The target was a pentapeptide repeat-containing protein from an unclassified Thermosynechococcus.

Target sequence: MRQLLETRQCPNCDLRGANLMDANLFKANLAGANLEGAYLAGANLFGANLERANLNRASLYLAILVNANLAGAQLVGTRLTLTNLVNANLSGANLENAVMKGANMIDVDLTAANLKGADLDRANLSGANLRQTIFDRPPSP

Starting nanobody (VHH) binder, numbered sequentially along the chain: QVQLQESGGGLVQAGGSLRLSCAASGSTVSTSIMTWYRQAPGKQREWVATMTSSGTINYASSVEGRFTLSRDNAKNTVYLQMNSLKPEDTAVYYCNLKRGKDSYWGQGTQVTVSS

Backbone model:
């Protein structure tokens, strides 16, 4: 944790359950980091690299993820209520059962993302790329 | 109770056109994410096109330029206009409505394109 807050460089770090509420993580390198269950409410992650990071069950309530790279990230059951994701890259991300109530997802890239069971109530998806996005599993024949 | 009724399928010669409809009750298409899928015999279900509540539309590359997704909010219905049909478009076509966490499916409508 100290390395991340001082340098904004923590690729592949173990940050499970870390308290990062309101942290300044502007353009931080968190590629491949394990943030499972981390508390990121109100954190500034503008332009951060979270490619392939594990954010399962993390809280990102009111976090800023504008221009963030979340390609291939694991976001299962993640709380993204009122999160600002404008222009974020979520291509290939696993958002199964994520809570995205009121999230700002203008121009987000959700190509091939898994949104099965995700709560998109009042989410703003204007301009989103939804090619091959999974919203639910089709019934088996 | 949300119900989706697909219609407009049938048999058509290659190069022909069909217009599929998905009429919804118990939920509003204009505030939902509306998606068409298709499933050919022996194949996995394939994504075709999605329209968001804001009207943003994405198409599968296999149908782009030939299929047009639209909606009529007064009739609470989405349409899939299918032009320049090919035998490989033969499938059961399914409509899906997603609002919040909830997802609903119709029973499907058969499209058969003869060569």
């Amino acid at each position: 944790m100290r390395q991340l807050l001082e340098t904004r460089q923590c690729p592949n770090c173990d940050l499970r359950g870390a308290n990062l509420m309101d942290a300044n993580l502007f353009k931080a390198n968190l590629a491949g980091a394990n943030l499972e269950g981390a508390y990121l409410a109100g954190a500034n992650l503008f332009g951060a690299n979270l490619e392939r990071a594990n954010l399962n069950r993390a809280s990102l309530y009111l976090a800023i993820l504008v221009n963030a790279n979340l390609a291939g990230a694991q976001l299962v059951g993640t709380r993204l209520t009122l999160t600002n994701l404008v222009n974020a890259n979520l291509s290939g991300a696993n958002l199964e059962n994520a809570v995205m109530k009121g999230a700002n997802m203008i121009d987000v890239d959700l190509t091939a993302a898994n949104l099965k069971g995700a709560d998109l109530d009042r989410a703003n998806l204007s301009g989103a790329n939804l090619r091959q996005t999974i919203f639910d599993r089709p019934p088996s024949p | 109770q949300v119900q989706l009724q697909e219609s407009g399928g049938g048999l058509v010669q290659a190069g022909g056109s069909l217009r599929l409809s998905c009429a919804a009750s118990g939920s509003t298409v204009s505030t939902s994410i509306m998606t068409w899928y298709r499933q050919a015999p022996g194949k996995q279900r394939e994504w075709v096109a999605t329209m968001t509540s804001s009207g943003t539309i994405n198409y599968a590359s296999s149908v782009e330029g030939r299929f047009t997704l639209s909606r009529d909010n007064a009739k609470n219905t989405v349409y899939l206009q299918m032009n320049s049909l090919k035998p490989e478009d033969t499938a059961v076509y399914y409509c899906n409505l997603k609002r919040g966490k909830d997802s609903y499916w119709g029973q499907g409508t058969q499209v058969t394109v003869s060569s």

All structures and binding outcomes described here were computed, and none was measured by experiment.

## Trial 1: K101Y

K101Y replaced the binder's CDR3 Lys101, which lay against target Asp119. For this variant, the interface was predicted to bind worse than that of the starting design, which remained the running best. The variant could not be placed on the target with confidence. Losing a positive charge beside the aspartate may have been responsible.

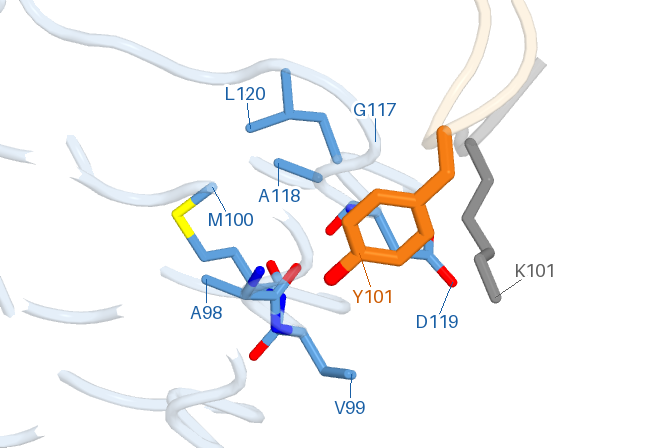
K101Y laid onto the earlier design's pose near target Gly117, Ala118, Asp119 and Leu120, with the old side chain gray, the new one orange and target residues blue. Here and below, any dashes link polar atoms that lie close in one sampled model; some don't hold up in repeat predictions, and the text doesn't count them.

## Trial 2: K98Y

In CDR3, binder Lys98 hydrogen-bonded to the backbone of target Ala118 and contacted target Leu120 and Phe135. With K98Y, the binder was predicted to bind more tightly, and the mutation was carried forward. Tyr98 kept these interactions and added a hydrogen bond to the target's Leu115 backbone. Its ring probably suited the hydrophobic neighbors, while its hydroxyl took over the bonding role of the lysine amine.

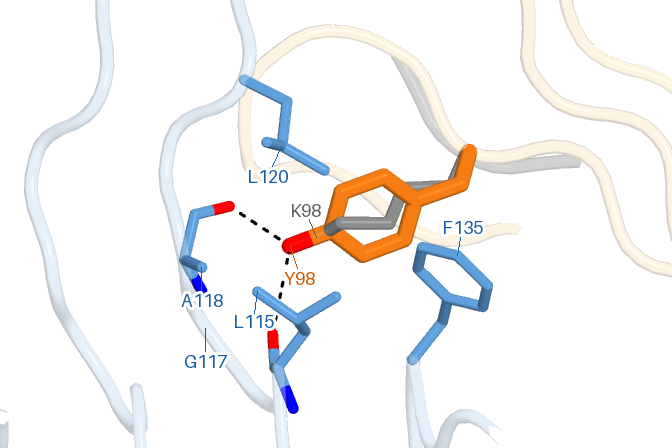
K98Y with target Leu115, Ala118, Leu120 and Phe135.

## Trial 3: K101M

K101M exchanged binder Lys101, still resting against target Asp119, for an uncharged side chain of similar length. It appeared detrimental to predicted binding and was discarded. Met101 still touched the aspartate, although binder Thr50 lost contact with target Leu130. Taken with K101Y, this suggested that contact alone was insufficient and that the lysine's charge contributed.

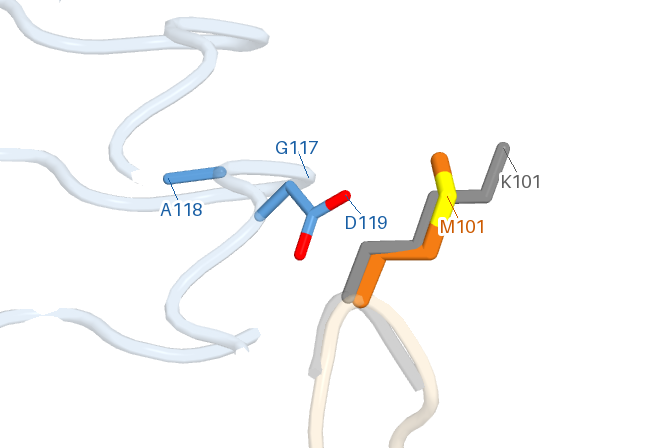
K101M with target Gly117, Ala118 and Asp119.

## Trial 4: N58L

In the running best, the binder's CDR2 Asn58 hydrogen-bonded to the backbone of target Ala128 and lay against target Asn129 and Leu130. The computed effect of N58L was strongly unfavorable for binding, and asparagine was retained. No reliable binding geometry emerged. Leucine is close to asparagine in size but lacks its amide, so the lost backbone hydrogen bond was a likely cause.

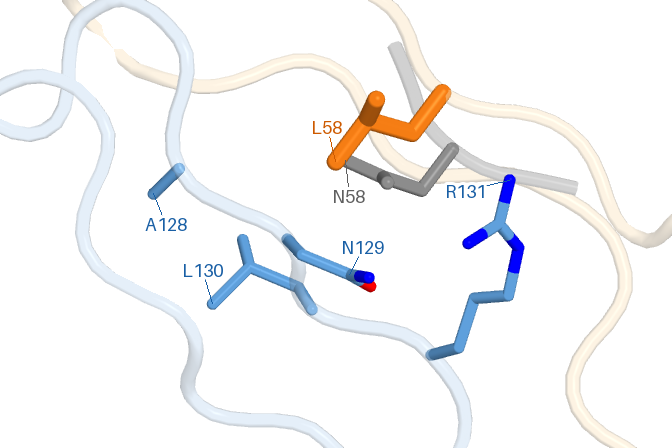
N58L with target Ala128, Asn129, Leu130 and Arg131.

## Trial 5: Y98F

Y98F removed the hydroxyl from binder Tyr98, which bonded to the backbone of target Leu115 and Ala118 and contacted target Leu120 and Phe135. Against the running best, it likely lost by a wide margin in predicted binding and was rejected. The variant's position on the target was uncertain. Because the ring was preserved, the result pointed to the hydroxyl as an anchor.

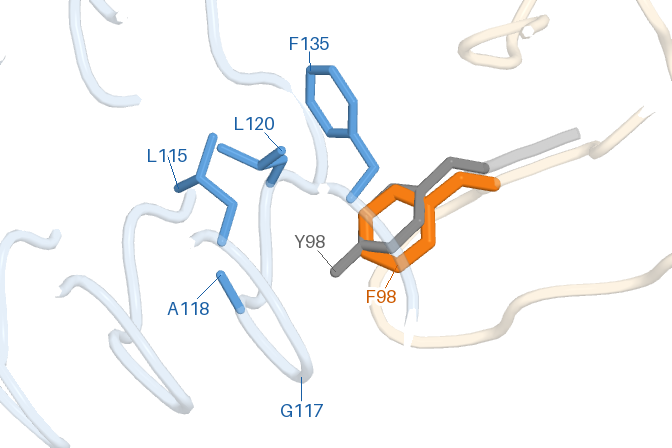
Y98F with target Leu115, Ala118, Leu120 and Phe135.

## Trial 6: G100R

The binder's CDR3 Gly100 formed a backbone-to-backbone hydrogen bond with target Leu120. For the G100R variant, the interface was predicted to bind worse, and glycine was kept. Arg100 reached target Asp121, but it lost the backbone bond and came close to the target's own Lys101. The salt bridge between binder Glu64 and target Arg131 also disappeared. Charge repulsion and added bulk may have outweighed any attraction to the aspartate.

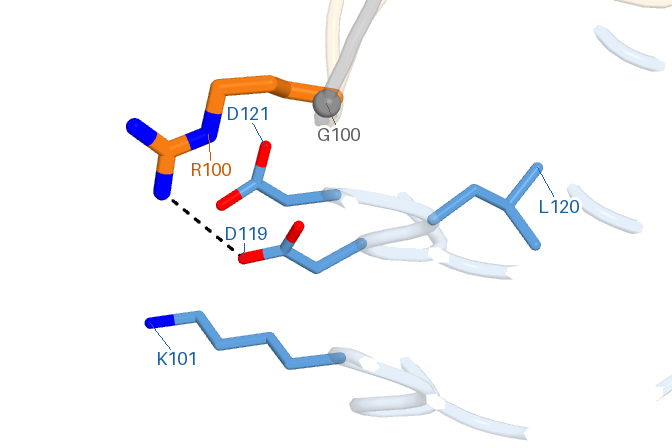
G100R with target Lys101, Asp119, Leu120 and Asp121.

## Trial 7: Y59K/Y98A

Y59K/Y98A altered both CDR2 and CDR3. Binder Tyr59 hydrogen-bonded through its backbone to target Arg131, while binder Tyr98 bonded to the target backbone at Leu115 and Ala118 and touched target Leu120 and Phe135. With this pair, the binder was expected to bind much less tightly, and neither mutation was kept. No dependable model of the complex resulted. Losing the ring and hydroxyl at position 98 was a plausible cause, but the contribution of Y59K could not be separated.

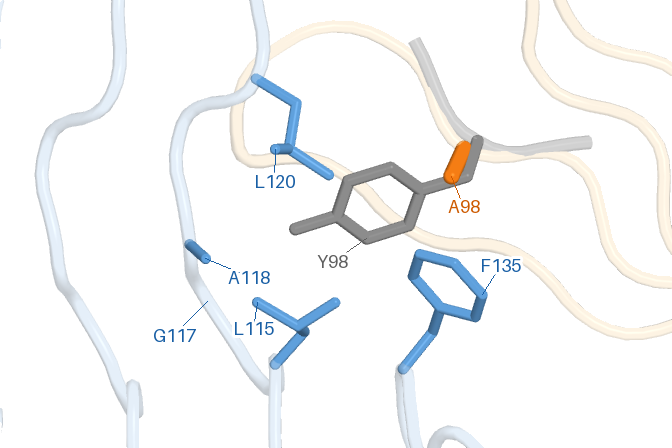
Y98A with target Leu115, Ala118, Leu120 and Phe135.

## Trial 8: T56Y

Binder Thr56, in CDR2, sat against target Gly127 and hydrogen-bonded to its backbone. T56Y appeared detrimental to binding in the prediction and was not adopted. Tyr56 still touched the glycine but made no hydrogen bond, and binder Ser54 lost contact with target Ser126. The tyrosine hydroxyl probably extended too far to substitute for that of threonine.

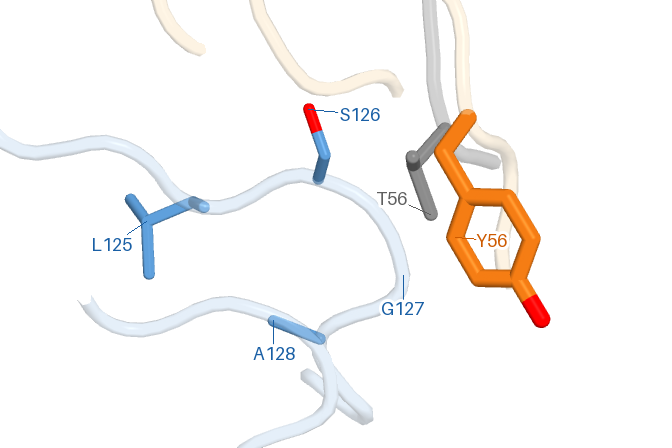
T56Y with target Leu125, Ser126, Gly127 and Ala128.

## Trial 9: G100I

G100I placed a branched hydrophobic side chain at binder Gly100, the main-chain bonding partner of target Leu120. Its predicted effect on binding was unfavorable, leaving the running best unchanged. Ile100 preserved that bond and touched target Asp121, but binder Ser103 lost its hydrogen bond to target Asp136. As with arginine, a large side chain may have been difficult to accommodate without shifting other contacts.

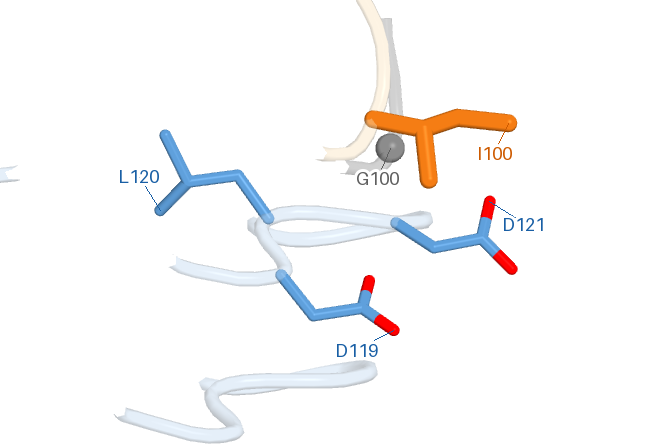
G100I with target Asp119, Leu120 and Asp121.

## Trial 10: N58K

N58K replaced binder Asn58, which bonded to the target's Ala128 backbone and contacted target Asn129 and Leu130. Against the running best, it was predicted to lose heavily on binding and was dropped. Its placement on the target could not be established. Lysine can donate hydrogen bonds, but it is longer and would bring positive charge near target Arg131. Together with N58L, this suggested a need for a short, neutral, polar side chain.

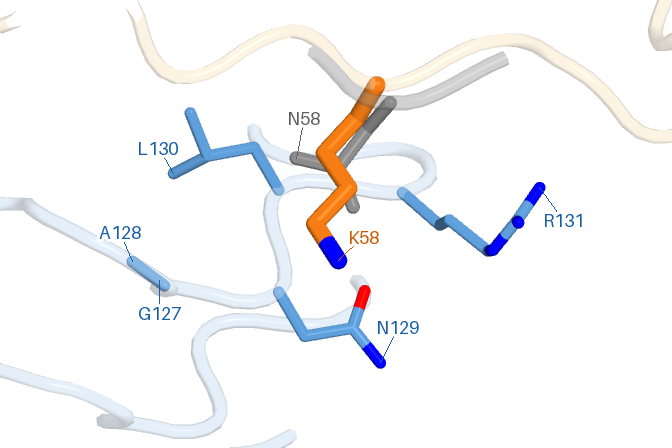
N58K with target Ala128, Asn129, Leu130 and Arg131.

## Trial 11: T35P

The binder's CDR1 Thr35 only grazed target Phe135. For the T35P variant, the interface was predicted to bind about as well as before, and the running best stood. Pro35 made similarly marginal contact, and binder Thr50 no longer touched target Leu130. Both threonine and proline were probably too short to engage the phenylalanine ring.

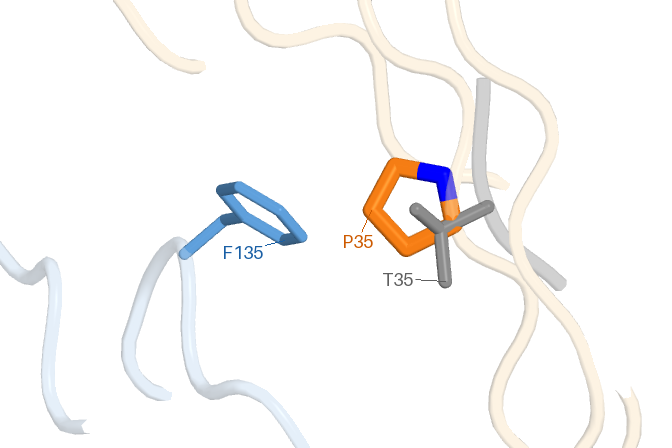
T35P with target Phe135.

## Trial 12: T52V

In CDR2, binder Thr52 rested against target Leu125. With T52V, the binder appeared to bind more tightly in the model, and this variant became the running best. Val52 retained the contact, and replacing a hydroxyl with a methyl plausibly suited the nonpolar leucine. The contacts alone did not explain the gain, since binder Ile33 and Thr50 parted from target Leu125 and Leu130, respectively, and binder Tyr98 lost its bond to target Leu115.

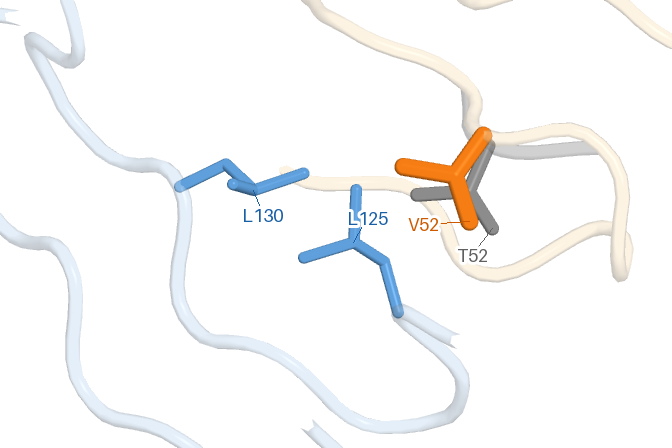
T52V with target Leu125 and Leu130.

## Trial 13: Y98F

Y98F was tested again in the Val52 background, where binder Tyr98 bonded to the target's Ala118 backbone and contacted target Leu120 and Phe135. It appeared highly detrimental to computed binding and was rejected. This time the modelled complex showed Phe98 keeping the hydrophobic contacts but lacking the hydrogen bond. This strengthened the inference that the site needed a donor for the target backbone.

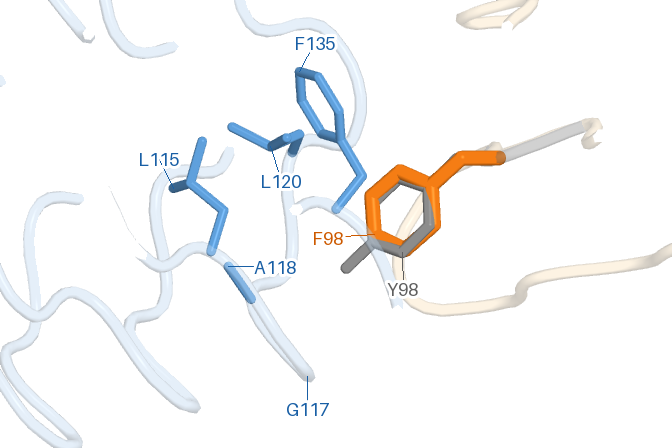
Y98F with target Leu115, Ala118, Leu120 and Phe135.

## Trial 14: S103R

Binder Ser103, in CDR3, touched target Asp136 and hydrogen-bonded to it. The effect of S103R on predicted binding was markedly unfavorable, so serine stayed. The variant yielded no trustworthy arrangement on the target. Although arginine could in principle pair with aspartate, it may have been too long for a partner already within reach of serine.

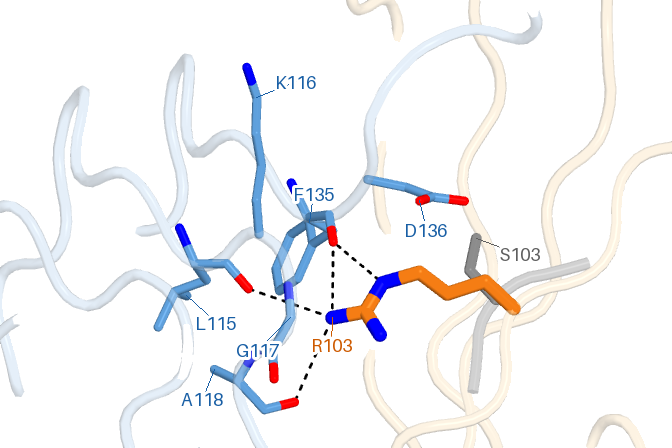
S103R with target Leu115, Lys116, Phe135 and Asp136.

## Trial 15: Y98K

Y98K restored the original lysine in place of binder Tyr98, which bonded to the target's Ala118 backbone and lay against target Leu120 and Phe135. Against the running best, it likely lost on predicted binding, and tyrosine was retained. Lys98 reproduced these interactions, and the decline was smaller than with phenylalanine. The hydrogen bond therefore seemed to matter most, with a rigid ring offering further benefit over a flexible, charged chain.

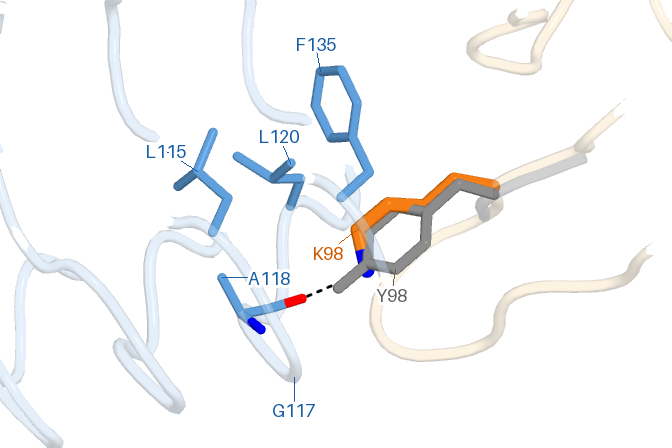
Y98K with target Leu115, Ala118, Leu120 and Phe135.

## Trial 16: T35L

T35L lengthened the side chain at binder Thr35, which scarcely reached target Phe135. For this variant, the interface was predicted to bind better, and the mutation was carried forward. Leu35 settled against the phenylalanine, although binder framework residues Trp47 and Trp105 lost contact with target Leu130 and Pro138, respectively. Leucine probably supplied the nonpolar reach that threonine and proline lacked.

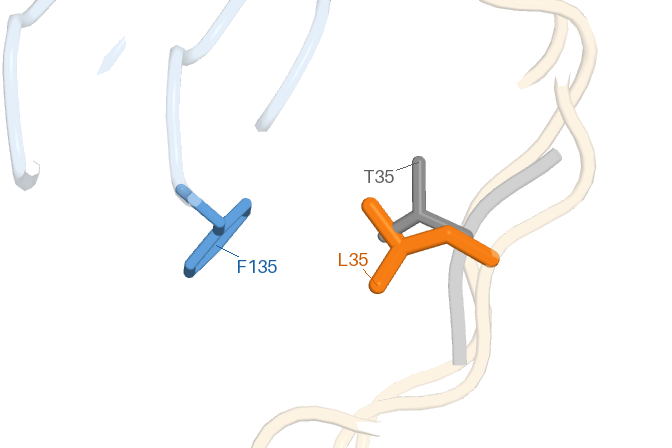
T35L with target Phe135.

## Trial 17: T50N/S54Q

T50N/S54Q introduced amides into CDR2, where binder Thr50 only brushed target Leu130 and binder Ser54 contacted target Ser126. With both mutations, the binder was predicted to bind more tightly, and the pair entered the running best. Asn50 lay against target Leu130 and bonded to its backbone. Gln54 bonded to the backbone of target Ala123 and Leu125 and extended along target Asn124, Leu125 and Ser126. Binder Val52 also gained contact with target Leu130. The amides plausibly satisfied exposed backbone groups, but neither mutation was tested alone.

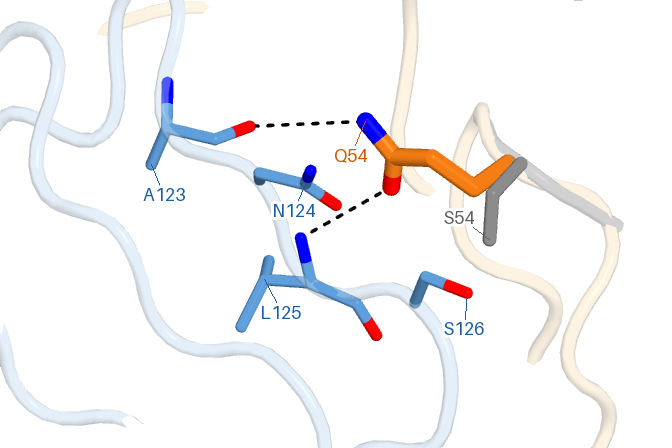
S54Q with target Ala123, Asn124, Leu125 and Ser126.

## Trial 18: G100A

G100A added a methyl group to binder Gly100, whose main chain bonded to that of target Leu120. It appeared essentially inconsequential for predicted binding and was not carried forward. Ala100 kept the bond and touched target Asp121. The position thus seemed to tolerate a small side chain, unlike arginine or isoleucine, without benefiting from it.

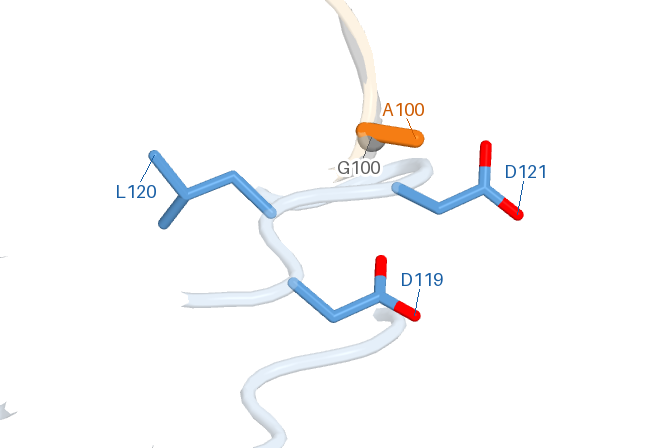
G100A with target Asp119, Leu120 and Asp121.

## Final design and target preferences

The best design overall carried T35L/T50N/T52V/S54Q/K98Y. It was predicted to bind far better than the starting design, and its interface was modelled with confidence.

Final sequence: QVQLQESGGGLVQAGGSLRLSCAASGSTVSTSIMLWYRQAPGKQREWVANMVSQGTINYASSVEGRFTLSRDNAKNTVYLQMNSLKPEDTAVYYCNLYRGKDSYWGQGTQVTVSS

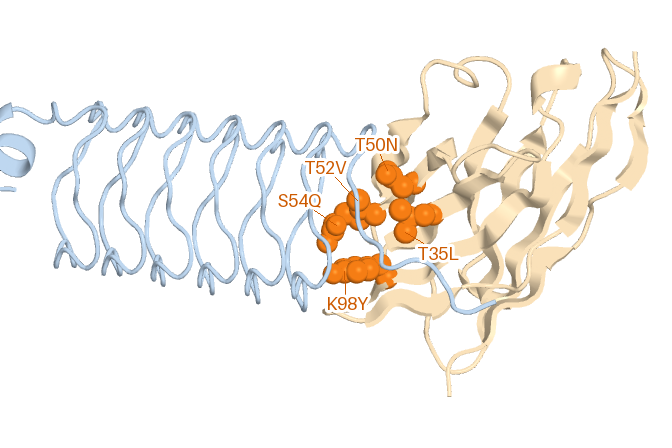
The whole final complex, with the target pale blue, the binder pale orange and the side chains that differ from the start as orange spheres.

The predictions favored a binder that hydrogen-bonded to the target's exposed loop backbone while covering the neighboring hydrophobic side chains. Tyrosine at binder position 98 did both, bonding to target Leu115 and Ala118 and contacting Leu120 and Phe135. In CDR2, the preferred residues were neutral and polar: Asn58, Thr56 and, as a pair, Asn50 and Gln54, together engaging the target backbone from Ala123 to Leu130. Aliphatic side chains were favored opposite hydrophobic ones, with binder Leu35 against target Phe135 and binder Val52 against target Leu125 and Leu130.

In the binder's CDR3, the predictions also favored glycine or alanine at position 100, lysine at 101 beside target Asp119, and serine at 103 beside target Asp136. Binder Tyr59 and Glu64 engaged target Arg131, and framework Arg45, Trp47 and Trp105 added contacts, but none was varied alone. The changes to avoid, by these predictions, were removing the hydrogen-bond donor at binder position 98, replacing Asn58 with a nonpolar or long charged residue, losing the charge at 101, and placing bulky side chains at 56, 100 or 103.